Effects of mutations in an antibody Fv designed against a YolD-like protein

The target was a YolD-like protein from Secundilactobacillus, possibly a single domain of it, with the sequence: MKNMLENAELTAIEAYQNNQVIEVDYQENAVTAKLTGLVNFVSDHDYFYLTRHGKVTQIHFQDVLNIDILHKKWWQLQLQTV

The starting binder was a 228-residue antibody Fv: VH: QVQLQQSGAELVKPGASVKISCKASGVTDTSYFRNWVKQRPGKGLEWIGQITPGYDYKNYNGKFKGKATLTADKSSSTAYMQLSSLSSEDSAVYFCARVDENGPAWVWHYWGQGTSVTVSS VL: DIQMTQTTSSLSASLGDRVTISCRASQDISNLLNWYQQKPDGTVKLLIYYTNNLQSGVPSRFSGSGSGTDYSLTISNLEQEDIATYFCQQQYSSSATFGGGTKLEIK

Backbone model:
Amino acid sequence: MKNMLENAELTAIEAYQNNQVIEVDYQENAVTAKLTGLVNFVSDHDYFYLTRHGKVTQIHFQDVLNIDILHKKWWQLQLQTV
Amino acid sequence: QVQLQQSGAELVKPGASVKISCKASGVTDTSYFRNWVKQRPGKGLEWIGQITPGYDYKNYNGKFKGKATLTADKSSSTAYMQLSSLSSEDSAVYFCARVDENGPAWVWHYWGQGTSVTVSS
Amino acid sequence: DIQMTQTTSSLSASLGDRVTISCRASQDISNLLNWYQQKPDGTVKLLIYYTNNLQSGVPSRFSGSGSGTDYSLTISNLEQEDIATYFCQQQYSSSATFGGGTKLEIK
């Protein structure tokens, strides 16, 4: 949906600008995946990079099913195991 | 197991540039950062920056912007660091390092053997 | 930047001794502290992660402790192969920083 795309992009931009941790549900090869991390880069209308445990995951806005900004510090994410 | 193999020692003149490499073997996922670290004799270690070979995505320590340029070749899982406008302060051993994707998060388990760069007139 | 300080740059001890190496952070780093060993040939290996977790294959005579800003590495029953330089590293920030190192020598 266009409204979900716009919401996902605005949320990713906000998280990137404020160095906030997000949790995202997204479609990956017809399967739902969930990932928590820091937004490190936001492209114009296409994708963002999410970093967790020294790994970068590219997530396209069109594949986002749900996205939430968490009230966590990025270092709390490092203490959580995979 | 992952192994990081760095290029050999370099002896270079002031004002020149040098490009050193860090090749990973045993890697199944190229989206993990390759980190670069500088060690001067009698000094501690300084983080220079990081690059993911899979996306050519990179971050720099602000101190090294303009000095270091990070690139990568995804197909060979090789990270490169170019140091420009070399001076005696750039004489150091340079390490690359990477997390273990199956191990503790944010812990650099794998280290290259180091590359000595000597800037001499 | 978070500054990591190892005030002791060099330390001499006898075989069998207990040695403690200190590391202080310029701010609370919430136990996100690792210890690395650099042998005289320059090779670097992880010893301890997250303050007190011993890496697999590291002898049990190595241990870590601390919290907040003050951390330490302890080597009990010192052995000849423990001649090395020991570095702490914080991972609280994405721009990881290291202590200046403590060189351990055997009398």
């Amino acid at each position: 949906m266009k409204n979900m795309l716009e919401n996902a992009e605005l949320t990713a931009i906000e998280a990137y600008q404020n160095n906030q941790v997000i949790e995202v549900d997204y479609q990956e090869n017809a399967v739902t995946a969930k990932l928590t991390g820091l937004v490190n880069f936001v492209s114009d209308h296409d994708y963002f990079y999410l970093t967790r445990h020294g790994k970068v995951t590219q997530i396209h806005f069109q594949d986002v099913l749900n996205i939430d900004i968490l009230h966590k510090k990025w270092w709390q994410l490092q203490l959580q195991t995979v | 197991q992952v192994q990081l193999q760095q290029s050999g020692a370099e002896l270079v003149k002031p004002g020149a540039s040098v490009k050193i490499s860090c090749k990973a073997s045993g890697v199944t996922d190229t989206s993990y950062f390759r980190n670069w670290v500088k060690q001067r004799p009698g000094k501690g270690l300084e983080w220079i920056g990081q690059i993911t070979p899979g996306y050519d995505y990179k971050n720099y320590n602000g101190k090294f912007k303009g000095k270091a340029t990070l690139t990568a070749d995804k197909s060979s899982s090789t990270a490169y660091m170019q140091l420009s406008s070399l001076s005696s302060e750039d004489s150091a051993v340079y390490f690359c390092a990477r997390v273990d994707e199956n191990g503790p998060a944010w812990v650099w388990h794998y280290w290259g053997q180091g590359t000595s760069v000597t800037v001499s007139s | 930047d978070i500054q990591m300080t190892q005030t002791t740059s060099s330390l001499s001890a006898s075989l069998g001794d207990r040695v403690t190496i200190s590391c202080r952070a310029s701010q609370d780093i919430s136990n996100l502290l690792n210890w690395y060993q650099q042998k005289p040939d320059g090779t670097v290996k992880l010893l301890i992660y997250y303050t007190n977790n011993l890496q697999s294959g590291v002898p049990s005579r190595f241990s870590g402790s601390g919290s907040g800003t003050d951390y330490s590495l302890t080597i009990s029953n010192l052995e000849q192969e423990d001649i090395a330089t020991y570095f702490c590293q914080q991972q609280y920030s994405s721009s990881a920083t290291f202590g200046g190192g403590t060189k351990l020598e055997i009398k």

The site had two main parts. One comprised the strand residues Asn40, Phe41, Tyr49, Thr51, Lys55, Val56 and Gln58, with the loop residues His53 and Gly54. The other comprised the helical residues Trp74, Trp75, Gln78 and Leu79, followed by Gln80 and Thr81. Target residues carry no prefix here, whereas H: and L: mark the binder's heavy and light chains, each numbered sequentially.

All structures and effects on binding were computed by modelling the interface, and none was measured. Each variant was made from and compared with the best design so far, called the reference, which was replaced only when a variant improved on it.

In silico, the affinity of the H:p.Thr52Trp variant declined relative to the starting design. H:Thr52, in CDR-H2, had rested against Val56, and with tryptophan there the binder could not be placed reliably. The large indole may not have fitted the space that threonine occupied.

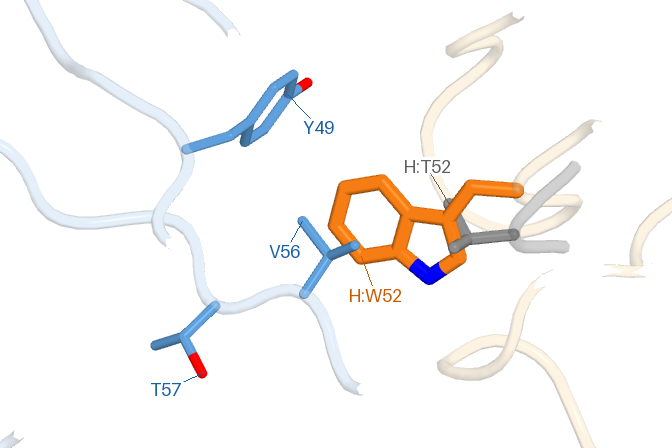
H:p.Thr52Trp with target Tyr49, Val56 and Thr57, showing the old side chain in gray, the new one in orange and the target residues in blue. In every panel, a dashed line is a polar contact in that particular model; the text goes by what most predictions agree on, which may be fewer bonds.

Incorporating H:p.Ser31Gly, H:p.Tyr57Asp, L:p.Leu32Ile and L:p.Ser94Phe was predicted to reduce affinity. H:Ser31 had formed a main-chain hydrogen bond with Val56, and H:Tyr57 had covered Asn40, Phe41, Tyr49 and Val56. L:Leu32 had met Trp75 and Leu79, and L:Ser94 had met Trp74. The new complex was uncertain. Placing a charge against a partly aromatic surface was a plausible cost, but its effect was not isolated.

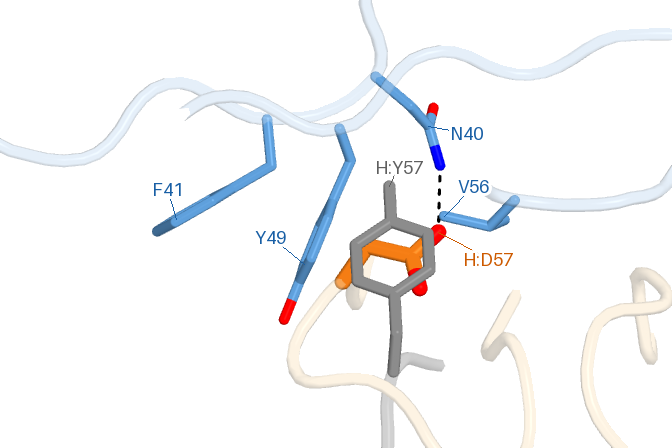
H:p.Tyr57Asp with target Asn40, Phe41, Tyr49 and Val56.

Bearing H:p.Ser31Leu, H:p.Phe33Tyr, H:p.Tyr55His and L:p.Ser30Met, the binder was expected to bind less strongly. H:Ser31 and H:Phe33 had joined the CDR-H1 backbone to that of Val56 and Gly54, respectively. H:Tyr55 had lain across Tyr49, Val56 and Gln58, and L:Ser30 against Trp75. No dependable structure emerged to show which mutation was responsible.

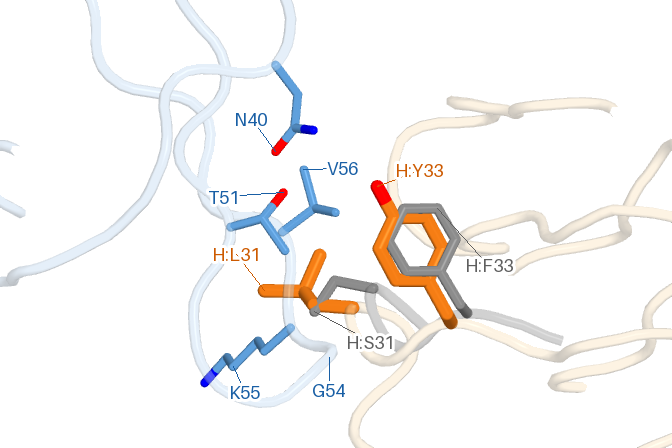
H:p.Phe33Tyr and H:p.Ser31Leu with target Asn40, Thr51, Gly54, Lys55 and Val56.

With H:p.Thr52Asn engineered in, the binder was modelled as a looser partner, and its position became uncertain. Asparagine is much smaller than tryptophan, so bulk alone was unlikely to explain both losses. Threonine's compact, branched shape and methyl group probably suited the nonpolar Val56.

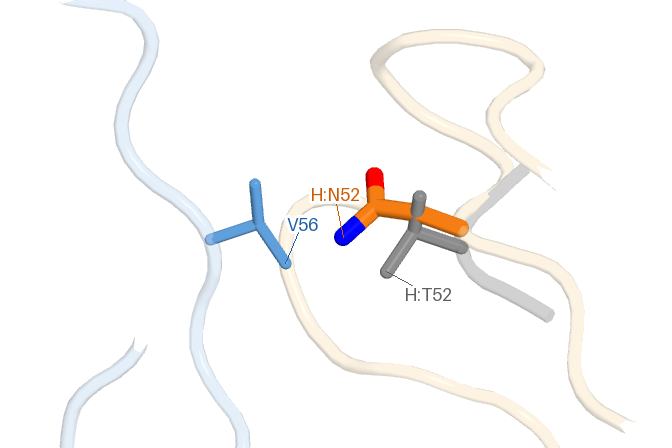
H:p.Thr52Asn with target Val56.

The computed affinity of the variant combining H:p.Asn59His and L:p.Ser30Val was on par with the reference. Histidine lost the marginal contact of H:Asn59 with Asn40, and valine met Trp75 as serine had. H:Asp100 gained a backbone hydrogen bond to His53 without evident net benefit, and neither mutation was kept.

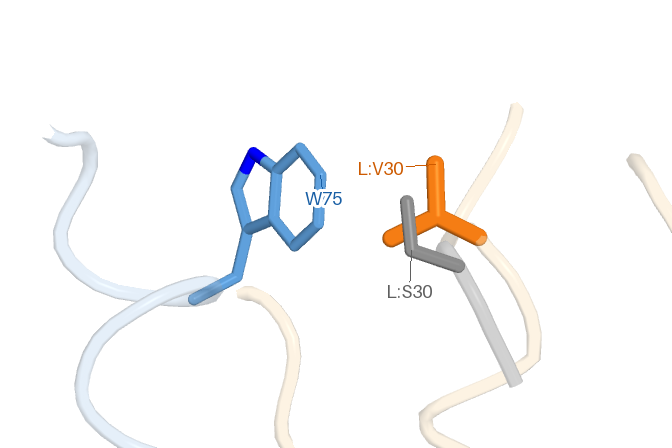
L:p.Ser30Val with target Trp75.

Introducing L:p.Leu32Trp in CDR-L1 was predicted to leave affinity about the same. The larger side chain retained Trp75 and Leu79 and also reached Gln78, but L:Ser30 lost its contact with Trp75. These changes may have cancelled out, and leucine stayed.

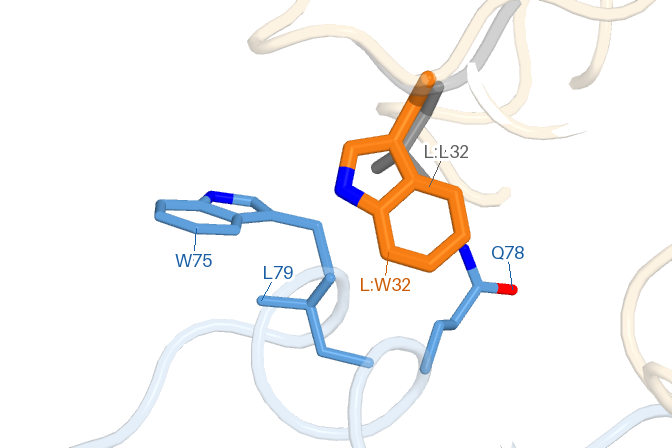
L:p.Leu32Trp with target Trp75, Gln78 and Leu79.

Carrying H:p.Tyr57Phe in CDR-H2, the binder was predicted to bind more strongly, and it became the reference. The ring stayed against Asn40, Phe41 and Tyr49, although the hydrogen bond to the Asn40 backbone and the contact with Val56 disappeared. Burying a hydroxyl means stripping water from it, and the hydrogen bond may not have repaid that cost.

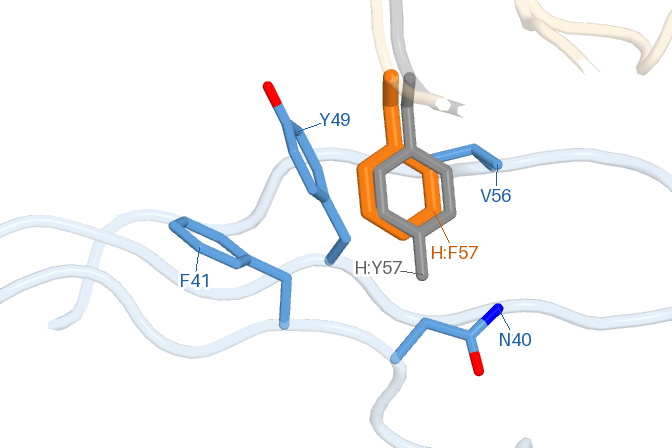
H:p.Tyr57Phe with target Asn40, Phe41, Tyr49 and Val56.

With L:p.Tyr92Asp in CDR-L3, the binder was computed to be a looser partner. Tyrosine had packed against Trp75, whereas aspartate only grazed Trp74 and Trp75. A short, charged side chain was probably a poor match for these broad, largely nonpolar rings.

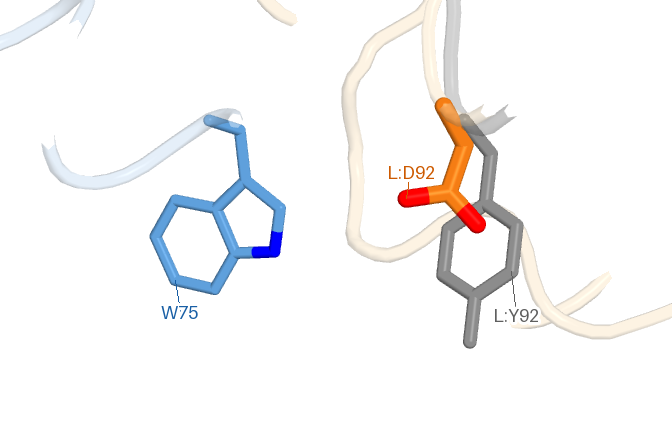
L:p.Tyr92Asp with target Trp75, the previous binder superimposed on the new pose.

In silico, the affinity of the H:p.Ser31Ile variant fell far below that of the reference. Serine had touched Lys55 and shared a backbone hydrogen bond with Val56, and its replacement left no trustworthy binding arrangement. Although that bond does not involve the side chain, a bulky residue may have prevented the close approach it requires.

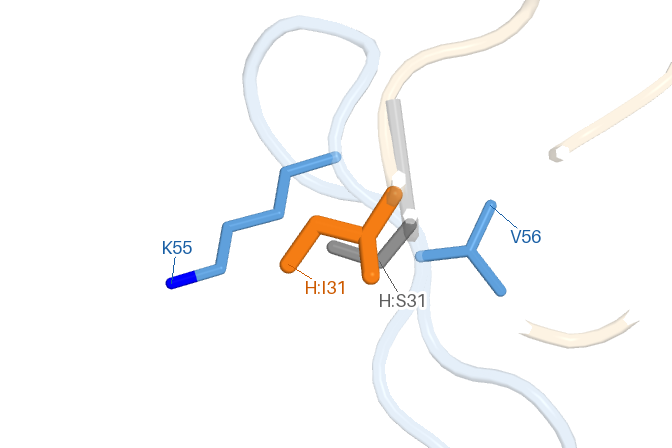
H:p.Ser31Ile with target Lys55 and Val56.

Incorporating H:p.Ala105Ser and L:p.Ser30His was predicted to boost affinity, and both were carried forward. In CDR-H3, serine lay against His53 as alanine had. In CDR-L1, histidine packed against Trp75, which L:Ser30 had only brushed in the reference. Contact between the rings may have helped, but neither mutation was tested alone.

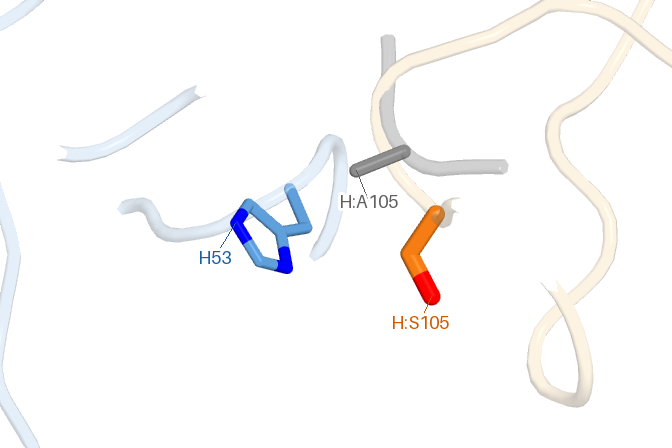
H:p.Ala105Ser with target His53.

Bearing H:p.Pro104Lys and H:p.Trp106Ala, the binder was expected to bind more strongly, and it replaced the reference. Lysine reached Thr81, whereas proline had made no lasting contact. Alanine kept tryptophan's contact with His53 but gave up Gln78. In addition, H:Gly103 and H:Ser105 gained backbone hydrogen bonds to His53, and H:Val99 met Gly54. Removing a rigid residue and a bulky one together may have let CDR-H3 settle against this target loop.

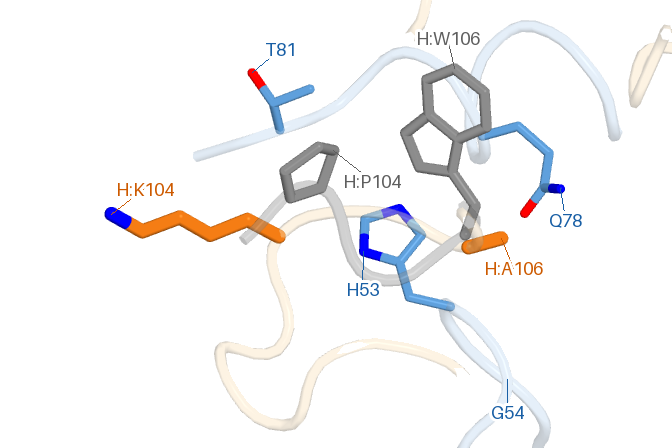
H:p.Trp106Ala and H:p.Pro104Lys with target His53, Gly54, Gln78 and Thr81.

With H:p.Thr52Met and L:p.Ser93Leu engineered in, the binder was modelled as a far looser partner and could not be positioned with confidence. Threonine had packed against Val56, while serine had only skimmed Trp74. The earlier single mutations made the loss of H:Thr52 the likelier cause, without excluding the light-chain change.

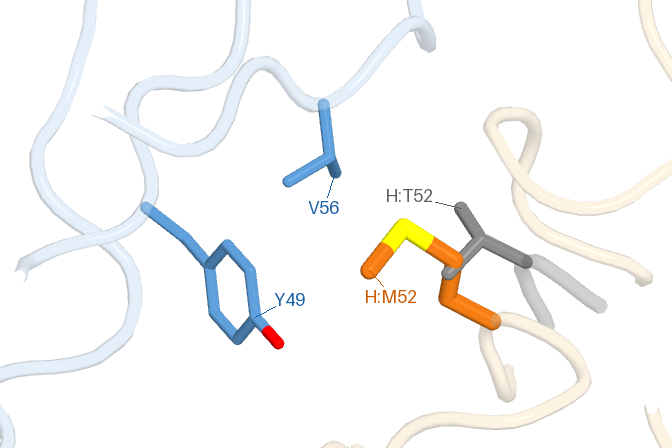
H:p.Thr52Met with target Tyr49 and Val56.

The computed affinity of the variant combining L:p.Leu32Phe, L:p.Tyr50Arg, L:p.Tyr92Ile and L:p.Ser94Arg declined relative to the reference. L:Phe32 preserved the contacts with Trp75, Gln78 and Leu79. In CDR-L2, L:Arg50 lost tyrosine's hydrogen bond and packing with Gln78 and scarcely reached Leu79. L:Ile92 kept Trp75 but lost a backbone hydrogen bond to Trp74. L:Arg94, replacing a serine at the edge of Trp74, hydrogen-bonded to Asn19 and Asn40 and met Leu38. Elsewhere, H:Phe57 gained Val56 and H:Lys104 lost Thr81. The new contacts apparently did not offset the losses around the helix.

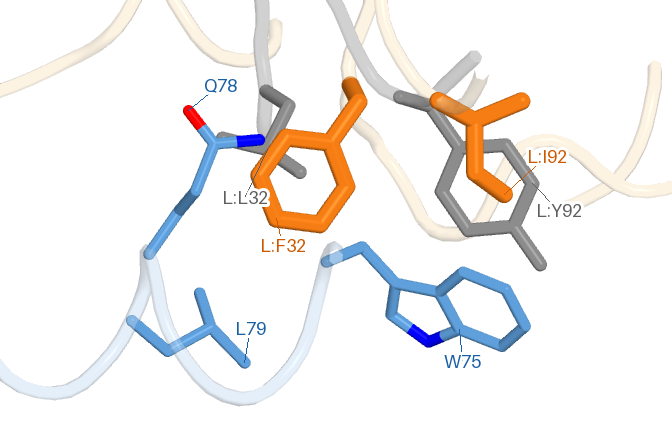
L:p.Leu32Phe and L:p.Tyr92Ile with target Trp75, Gln78 and Leu79.

Introducing H:p.Tyr55Phe and L:p.Tyr92Phe was predicted to make little difference to affinity, so the reference stood. H:Phe55 still covered Tyr49, Val56 and Gln58, and L:Phe92 still met Trp75, though without the backbone hydrogen bond to Trp74. The two hydroxyls appeared dispensable.

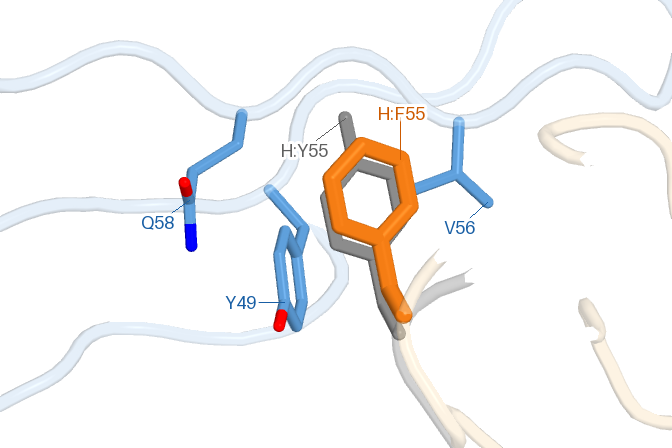
H:p.Tyr55Phe with target Tyr49, Val56 and Gln58.

Carrying H:p.Thr52Leu, H:p.Tyr55Phe, H:p.Val99Gln and H:p.Ala106His, the binder was expected to bind far less strongly. Both CDR-H2 residues had contacted Val56, while H:Val99 had met Gly54 and H:Ala106 had met His53. The new structure was too uncertain to interpret. Replacing H:Thr52 was again suspect, although the larger CDR-H3 residues might also have crowded the target loop.

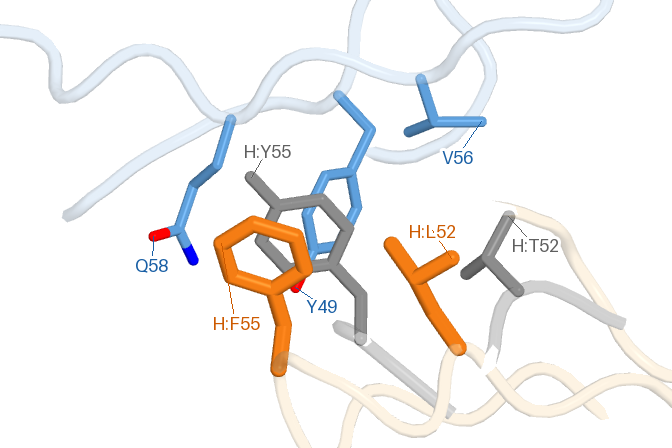
H:p.Tyr55Phe and H:p.Thr52Leu with target Tyr49, Val56 and Gln58.

With H:p.Tyr55Phe, H:p.Val99Pro, H:p.Asn102Asp and L:p.Tyr92Phe engineered in, the binder was predicted to be a tighter partner, and all four were kept. H:Phe55 retained its strand contacts, proline met Gly54 as valine had, and neither residue at H:102 engaged the target steadily. L:Phe92 kept Trp75 and exchanged the hydrogen bond to Trp74 for packing. L:Leu32 also gained Trp74, while L:Tyr50 lost its hydrogen bond to Gln78. Since the phenylalanine pair alone had been neutral, the gain probably depended on one or both CDR-H3 mutations, though their contacts did not explain it.

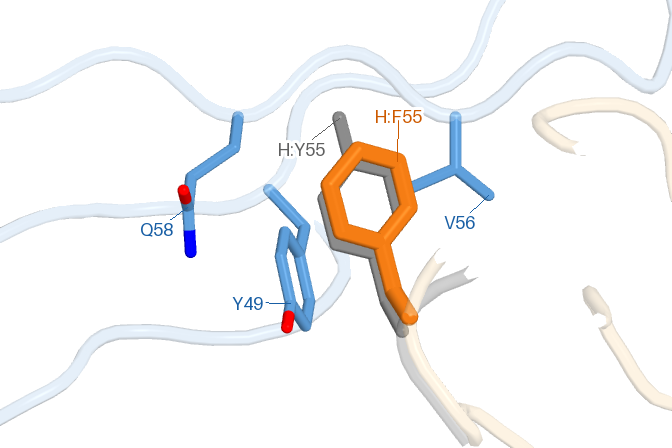
H:p.Tyr55Phe in the four-mutation variant, with target Tyr49, Val56 and Gln58.

This variant was the best overall, with a confidently modelled interface and predicted binding far better than at the start. Its sequence was: VH: QVQLQQSGAELVKPGASVKISCKASGVTDTSYFRNWVKQRPGKGLEWIGQITPGFDFKNYNGKFKGKATLTADKSSSTAYMQLSSLSSEDSAVYFCARPDEDGKSAVWHYWGQGTSVTVSS VL: DIQMTQTTSSLSASLGDRVTISCRASQDIHNLLNWYQQKPDGTVKLLIYYTNNLQSGVPSRFSGSGSGTDYSLTISNLEQEDIATYFCQQQFSSSATFGGGTKLEIK

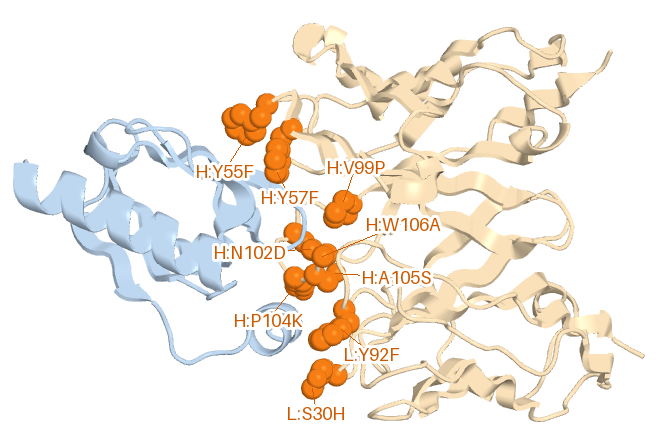
The final complex, with the target in pale blue, the binder in pale orange and side chains that differ from the start as orange spheres.

On the target's strands, the predictions favored an unchanged CDR-H1, with H:Asp29 forming a salt bridge to Lys55, H:Tyr32 against Gly54 and Lys55, and the backbones of H:Ser31 and H:Phe33 bonded to Val56 and Gly54. In CDR-H2 they favored threonine at H:52, an aromatic ring at H:55, and phenylalanine over tyrosine at H:57. Around His53 and Gly54, the preferred CDR-H3 made backbone hydrogen bonds and combined small residues at H:105 and H:106 with H:Pro99, H:Asp102 and H:Lys104, all supported only in combination. The helix was best matched by ring-bearing or nonpolar side chains, namely L:His30, L:Leu32, L:Tyr50 and L:Phe92. The predictions argued against replacing H:Thr52, adding bulk at H:31 or placing aspartate at L:92 and, less directly, against exchanging the rings at H:57 and L:50 for charged residues.